The target is an M23 family metallopeptidase from an Acidimicrobiia bacterium.

Target sequence: MGFLMSLLITGCLAPPVEAPIVDPFRPPTCVWCPGNRGIEFGPTLGHDVLAASAGTVSFSGRVAGVLYVVLQHPDGTRTTYGGLLATERWRGEHVALGETVGTGGFTLHFGLRRGDDYLDPTPMLGRLARRARLVPVDGTPARPAGDQVRCVADGG

Starting minibinder: MPAILEVLYEMLEYVRENGRDGADEALLEIYRRYRRKLSEADAQIVENLLWDLFMVIVDQKSSEKIIEALEEVIAALEARARRRRRRR

Backbone model:
């Protein structure tokens, strides 16, 4: 089972925002203990927050004054984008990899889970590659916008 | 009854009667009403619990998950109180 589980975990996630991680994954050890069921990026105020993987919006709204978007992914995982300043996303919308989920607030909470199990997203974060962004080398027209994630381990 | 148990029981009563609709605002308001009666340690317990309860709402899980979490903390705090009375 262990080696089959390793083979089944082949995807990776685009970083949702261009900012460093300022609080790591640290699940609480008891129901009232401090912790972090995801990771925090910051500072993120005004940053474009991007879908870490393609998915469908399963939640978009405020909870206790904090704005969240949640994406449900075909592989059975969900990603959570908390602490947004603004979002135009509605429940039911499809959002492609690297498309905007919203605008970052002061810090961004980013969570990954499967069912009720919270997972550390940090080792799954790859690099989001954008085309025709930096230098027009030969004057050819930019290709249509399309983002790809390159995993650090380059398993596929 | 200790103030922390009063706040948790009031939160539990709210969720049993109303489910998760509006629970984020209601539970926060209940906490704020009791805040000055709580020690800093007890306030931290309630705030950490509220974070987890808000995630139940974000994830659109059953309000029974909120009820279960509240019941677990209440039971733990009541057990601690019983042990302290025996040990004094």
């Amino acid at each position: 089972m262990g080696f089959l589980m390793s083979l089944l975990i082949t995807g990776c996630l685009a970083p949702p925002v261009e900012a460093p991680i300022v609080d790591p994954f640290r699940p609480p050890t008891c129901v009232w203990c401090p912790g972090n069921r995801g990771i925090e990026f910051g500072p993120t105020l005004g940053h474009d927050v991007l879908a870490a993987s393609a998915g469908t919006v399963s939640f978009s709204g405020r909870v206790a004054g904090v704005l969240y978007v949640v994406l449900q992914h075909p592989d059975g995982t969900r990603t959570t984008y908390g602490g947004l300043l603004a979002t135009e996303r509605w429940r039911g919308e499809h959002v492609a990899l690297g498309e905007t989920v919203g605008t970052g607030g002061f810090t961004l909470h980013f969570g990954l889970r499967r069912g009720d199990d919270y997972l550390d997203p940090t080792p799954m974060l790859g690099r989001l590659a954008r085309r025709a962004r930096l230098v027009p080398v030969d004057g050819t027209p930019a290709r249509p916008a399309g983002d790809q994630v390159r995993c650090v381990a380059d398993g596929g | 009854m200790p103030a922390i148990l009063e706040v948790l029981y009031e939160m539990l009563e709210y969720v049993r009667e109303n489910g998760r609709d509006g629970a984020d605002e209601a539970l926060l308001e209940i906490y704020r009403r009791y805040r000055r009666k709580l020690s800093e340690a007890d306030a931290q317990i309630v705030e950490n619990l509220l974070w987890d309860l808000f995630m139940v709402i974000v994830d659109q899980k059953s309000s029974e998950k909120i009820i279960e979490a509240l019941e677990e903390v209440i039971a733990a705090l009541e057990a601690r109180a019983r042990r302290r009375r025996r040990r004094r």

All structures and binding changes here come from computation, not measurement.

Q: What do the binder replacements Lys61Val and Ala76Trp do?

A: Lys61, in a loop, forms a salt bridge with target Asp116 but lies near the like-charged Arg113. Ala76, in helix 4, rests against target Trp32. Predicted binding hardly changes, so the starting design remains the current lead. Val61 gives up both attraction and repulsion, which may cancel, and Trp76 meets the same partner as alanine.

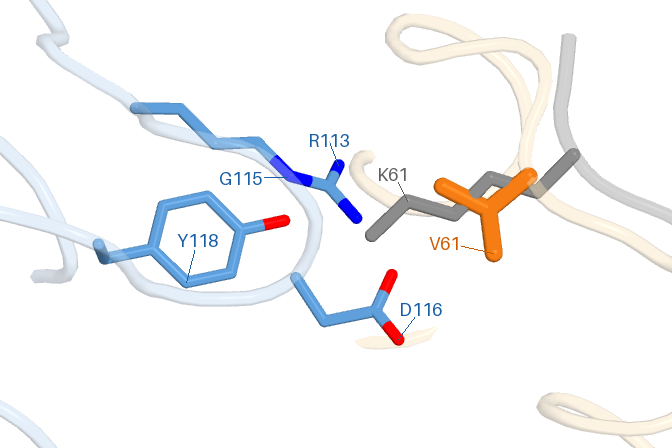
Lys61Val near target Arg113 and Asp116, with the old side chain gray, the new one orange and target residues blue. Throughout, dashed lines are the polar contacts of just the one model drawn; the discussion ignores those that don't recur across predictions.

Q: How does Asp24Ile fare with Glu72Ile?

A: Asp24, in helix 2, touches target Val63 and Ala64 and hydrogen-bonds to the latter's backbone. Glu72, in helix 4, contacts target Val31. The variant is expected to reduce affinity sharply. No reliable bound arrangement emerges, leaving the cause unclear.

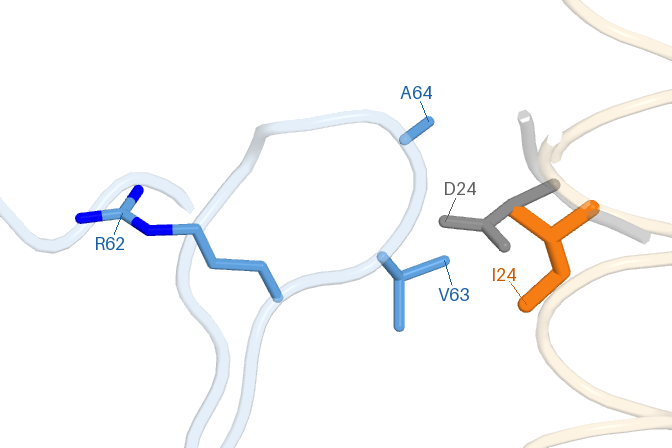
Asp24Ile beside target Arg62, Val63 and Ala64.

Q: What about Asp24Glu, Leu49Phe and Val58Lys?

A: Asp24 meets the target's Ala64 loop. In helix 3, Leu49 grazes target Val31, while Val58 sits against target Val63 and Tyr68. This combination is computed to be highly unfavorable. Its placement is uncertain, but pushing a charged lysine into a hydrophobic patch is one plausible cost.

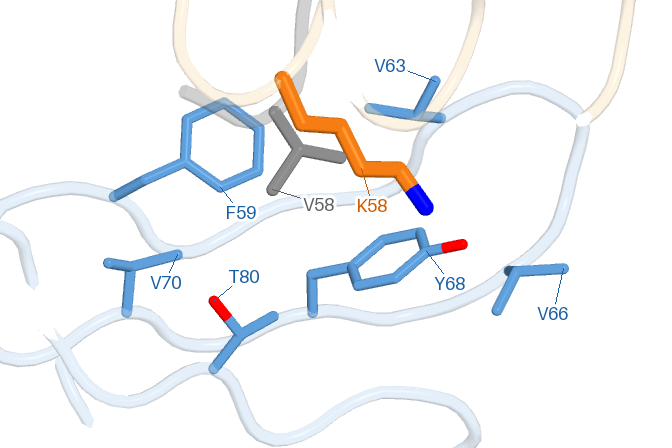
Val58Lys, overlaid on the earlier design's pose, near target Val63 and Tyr68.

Q: What happens with Asp24Gly and Ala69Asp?

A: Asp24 holds its hydrogen bond to target Ala64, whereas Ala69, in helix 4, has no consistent partner. The pair is predicted to boost binding and becomes the current lead. Gly24 nearly withdraws, and neighboring Glu25 takes over the hydrogen bond. Binder Asp69 and Asp52 now touch target Val31, although Lys65 loses its salt bridge to target Asp116. The binder may settle more closely, but neither replacement can be credited alone.

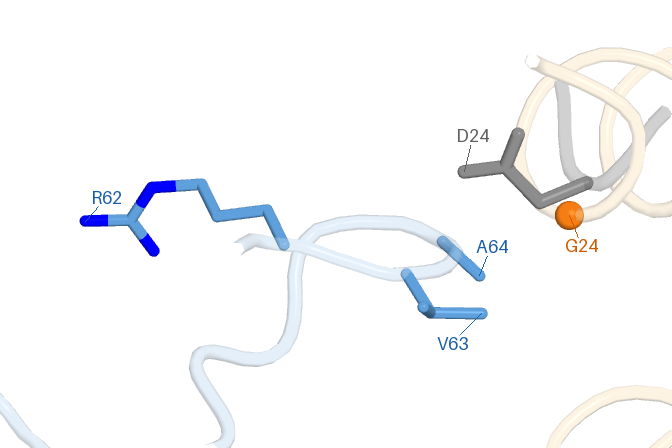
Asp24Gly next to target Val63 and Ala64.

Q: How do Leu28Ala and Asp52Pro compare with the current lead?

A: Leu28, in helix 2, only brushes target Ala64. Asp52, in helix 3, touches target Val31 and forms a salt bridge with Arg37. Affinity is expected to stay about the same, and the variant is set aside. Pro52 still touches Arg37 without the charge pairing, and binder Trp51 reaches target His109. The salt bridge seems dispensable here, though proline usually strains a helix.

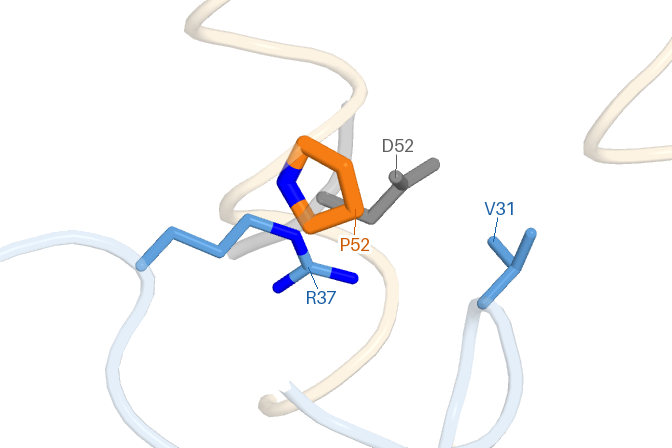
Asp52Pro with target Val31 and Arg37.

Q: What follows from Glu25Val, Ile45Lys and Asp69Asn?

A: Glu25 hydrogen-bonds to the backbone of target Ala64, Ile45 in helix 3 leans on target Trp32, and Asp69 meets target Val31. Together the replacements are predicted to diminish binding greatly. Lys45 still reaches Trp32, but Val25 cannot make the hydrogen bond and Asn69 scarcely meets Val31. Loosening both sites at once may explain the drop.

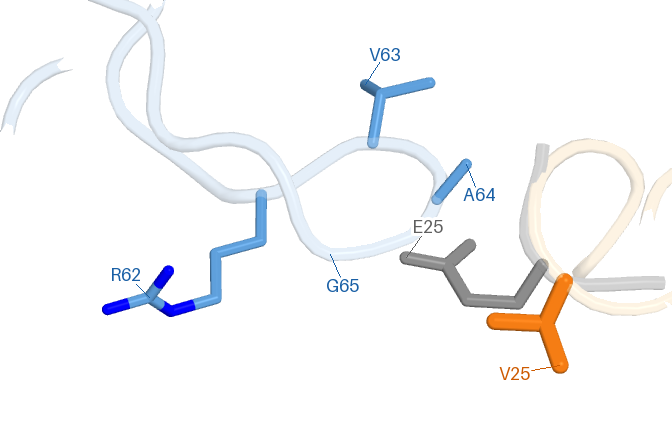
Glu25Val beside target Ala64 and Gly65.

Q: And Phe54Gly with Asp59Phe and Asp69Lys?

A: In helix 3, Phe54 covers target Val63 and Ala64, while Asp59 pairs with target Arg113 and hydrogen-bonds to Tyr118 and Arg78. Asp69 touches target Val31. A steep reduction in affinity is expected. The model finds no dependable pose, so any explanation is tentative, but glycine removes a hydrophobic side chain and may weaken the helix.

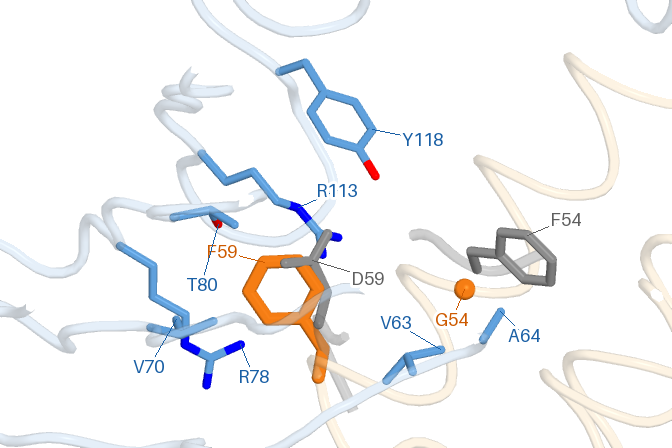
Phe54Gly and Asp59Phe with target Val63, Ala64, Arg113 and Tyr118.

Q: What is the effect of Leu28Phe and Asn48Ile?

A: Leu28 lies at the edge of target Ala64. Asn48, in helix 3, touches target Trp32 and Cys33 and hydrogen-bonds to the Trp32 backbone. The result is computed to be strongly unfavorable. Phe28 now presses on Ala64, and Ile48 adds target Pro34 but loses the hydrogen bond. Binder Asp59 also loses its bond to target Tyr118. The added bulk might shift the binder, though the contacts do not settle this.

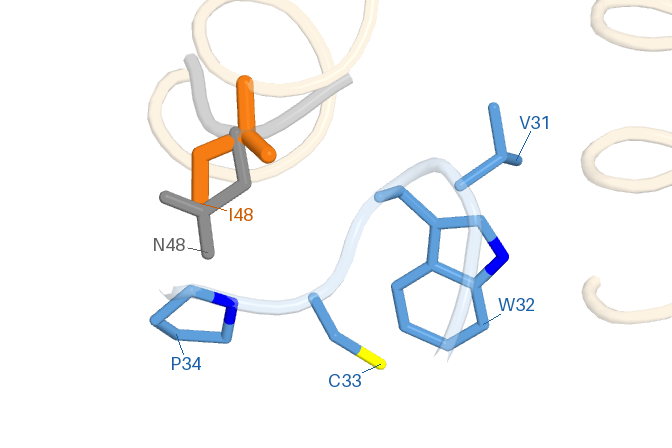
Asn48Ile against target Trp32, Cys33 and Pro34.

Q: Where do Asp59Glu and Glu72Pro lead?

A: Asp59 bonds with target Arg78, Arg113 and Tyr118, and Glu72 by now rests on target Trp32. This variant is predicted to diminish binding. Glu59 trades those bonds for one to target Thr80, while binder Pro72 and Ala76 both lose touch with Trp32. The longer acid may fit poorly, or proline may distort helix 4.

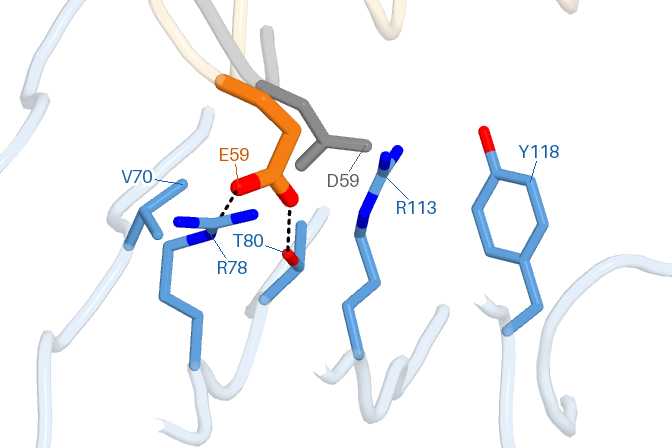
Asp59Glu among target Arg78, Thr80, Arg113 and Tyr118.

Q: What comes of Asn48Trp and Phe54Val?

A: Asn48 hydrogen-bonds to target Trp32, and Phe54 lies over target Val63 and Ala64. The pair is computed to be roughly neutral and is not kept. Trp48 spans target Trp32, Cys33 and Pro34, while Val54 touches Val63 and Tyr68. The Asn48 hydrogen bond thus appears replaceable, so its loss alone is unlikely to explain the Ile48 variant.

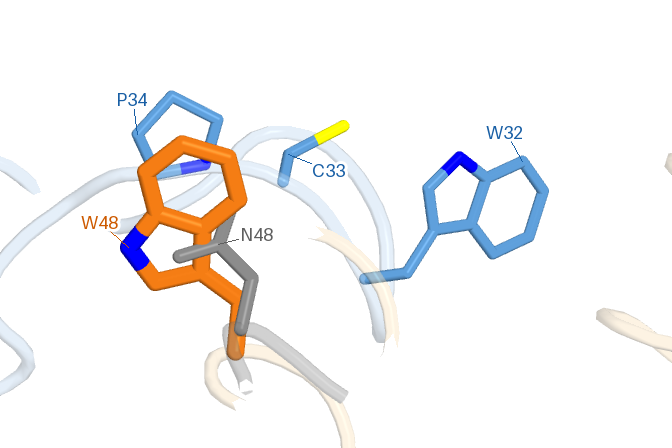
Asn48Trp alongside target Trp32, Cys33 and Pro34.

Q: How about Phe54Arg with Ala76Ile?

A: Phe54 contacts target Val63 and Ala64, and Ala76 contacts target Trp32. These replacements are expected to reduce affinity. Ile76 stays on Trp32, and Arg54 meets the same partners as Val54 did. Placing a charge against that hydrophobic surface may be the cost, although Ile76 could contribute.

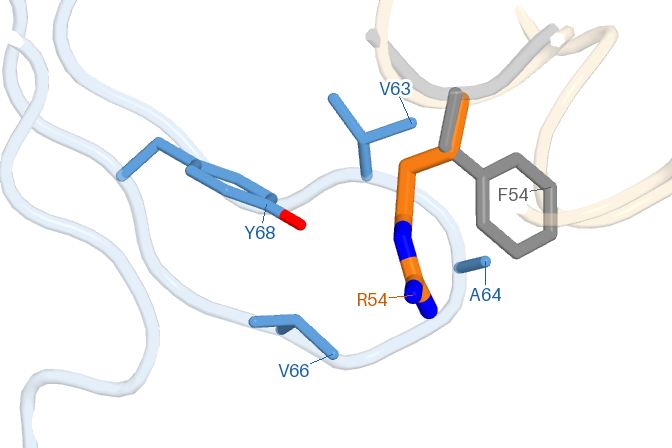
Phe54Arg near target Val63, Ala64 and Tyr68.

Q: What does Ile45Ser do alone?

A: Ile45 lies against target Trp32. Binding is predicted to be essentially unchanged, and the current lead stands. Serine keeps the contact and binder Leu49 picks up target Val31, suggesting that position 45 needs no large hydrophobic group.

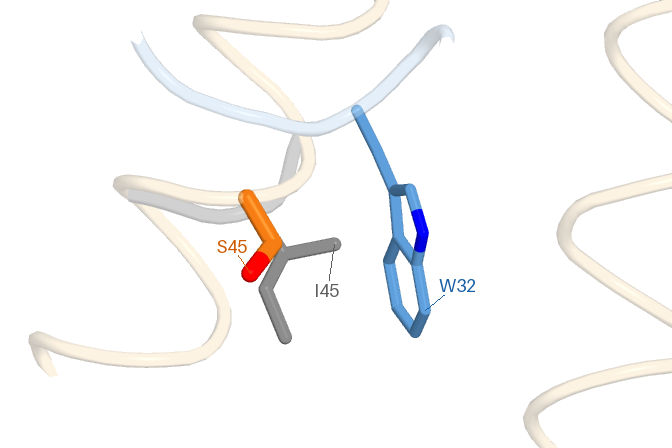
Ile45Ser beside target Trp32.

Q: What does Leu77Phe do alone?

A: Leu77, in helix 4, makes no lasting contact with the target. The replacement is expected to enhance affinity and joins the current lead. Phe77 reaches target Trp32, probably helping by covering more of that broad aromatic ring.

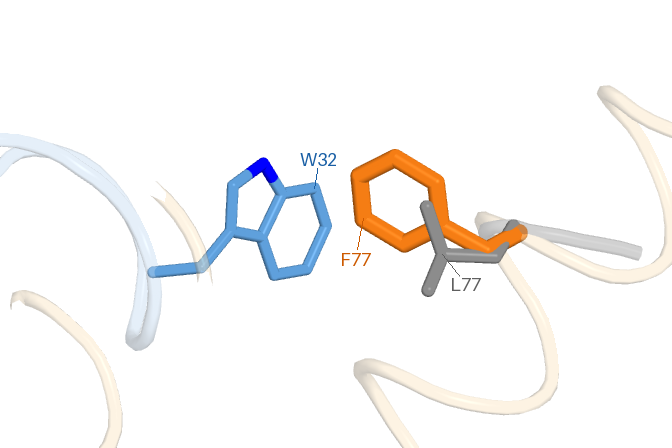
Leu77Phe beside target Trp32.

Q: How does Asp59Phe fare by itself?

A: Asp59 forms a salt bridge with target Arg113 and hydrogen bonds with Arg78, Arg113 and Tyr118. The swap is computed to be unfavorable. Phe59 lies against target Val70, Arg78 and Arg113 but loses the salt bridge and the Tyr118 bond. Binder Lys61 also sits near Arg113 again, so like charges probably repel with no acid at 59 to offset them.

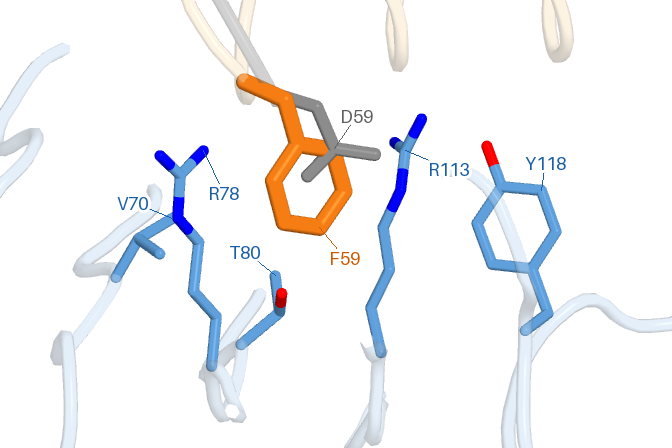
Asp59Phe among target Val70, Arg78, Arg113 and Tyr118.

Q: What if Asp59Phe comes with Lys61Glu and Val73Ala?

A: Asp59 pairs with target Arg113, Lys61 pairs with target Asp116, and Val73, in helix 4, touches target Trp32. The trio is predicted to boost binding and becomes the current lead. Binder Phe59 nestles against target Val70, Arg78, Arg113 and Tyr118, and Glu61 restores a salt bridge to Arg113 despite lying near Asp116. Ala73 keeps its Trp32 contact, which binder Leu49 now shares. Moving the acid likely lets the phenyl ring pay off, though the part played by Ala73 cannot be separated.

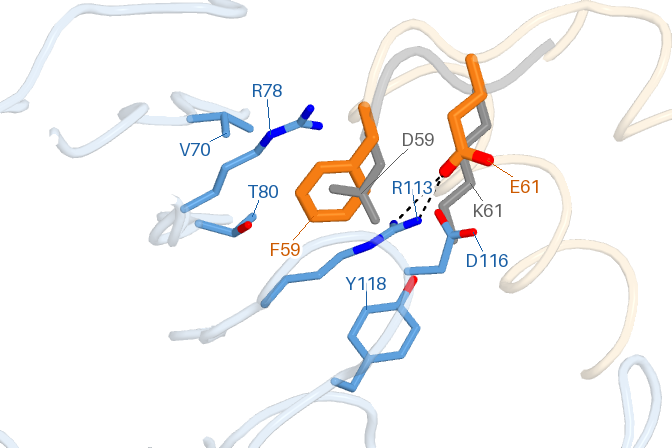
Asp59Phe and Lys61Glu with target Val70, Arg113, Asp116 and Tyr118.

That variant is the best overall, carrying Asp24Gly, Asp59Phe, Lys61Glu, Ala69Asp, Val73Ala and Leu77Phe. It has a confidently modelled interface and is expected to enhance affinity greatly over the start.

Final sequence: MPAILEVLYEMLEYVRENGRDGAGEALLEIYRRYRRKLSEADAQIVENLLWDLFMVIVFQESSEKIIEDLEEAIAAFEARARRRRRRR

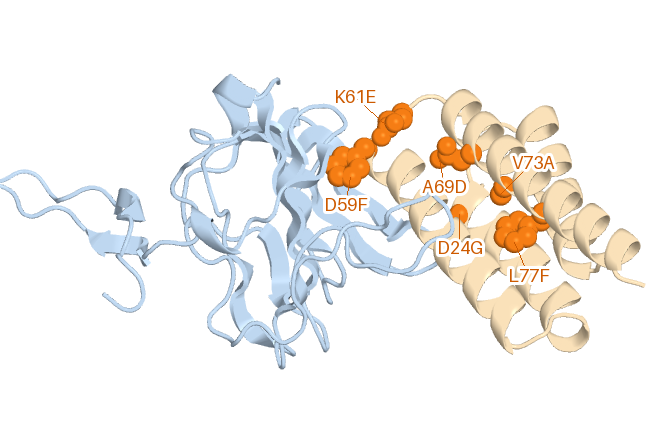
The final complex, with the target pale blue, the binder pale orange and side chains that differ from the start as orange spheres.

The predictions favor surrounding target Trp32 with binder positions 45, 48, 49, 72, 73, 76 and 77. An aromatic ring at 77 has the clearest support, while small residues suffice at 45, 73 and 76. Against target Val63 and Tyr68, they favor hydrophobic side chains at 54, 55, 57 and 58. Gly24, a Glu25 that bonds to the target's Ala64 backbone, and Asp69 beside target Val31 complete the preferred fit.

Target Arg113 appears to want an acidic partner, either Asp59 or, with phenylalanine at 59, Glu61. The clearest thing to avoid is Phe59 with lysine left at 61. Positive charge at 54 or 58, glycine at 54 and proline at 72 also look risky, though each appears only alongside other replacements.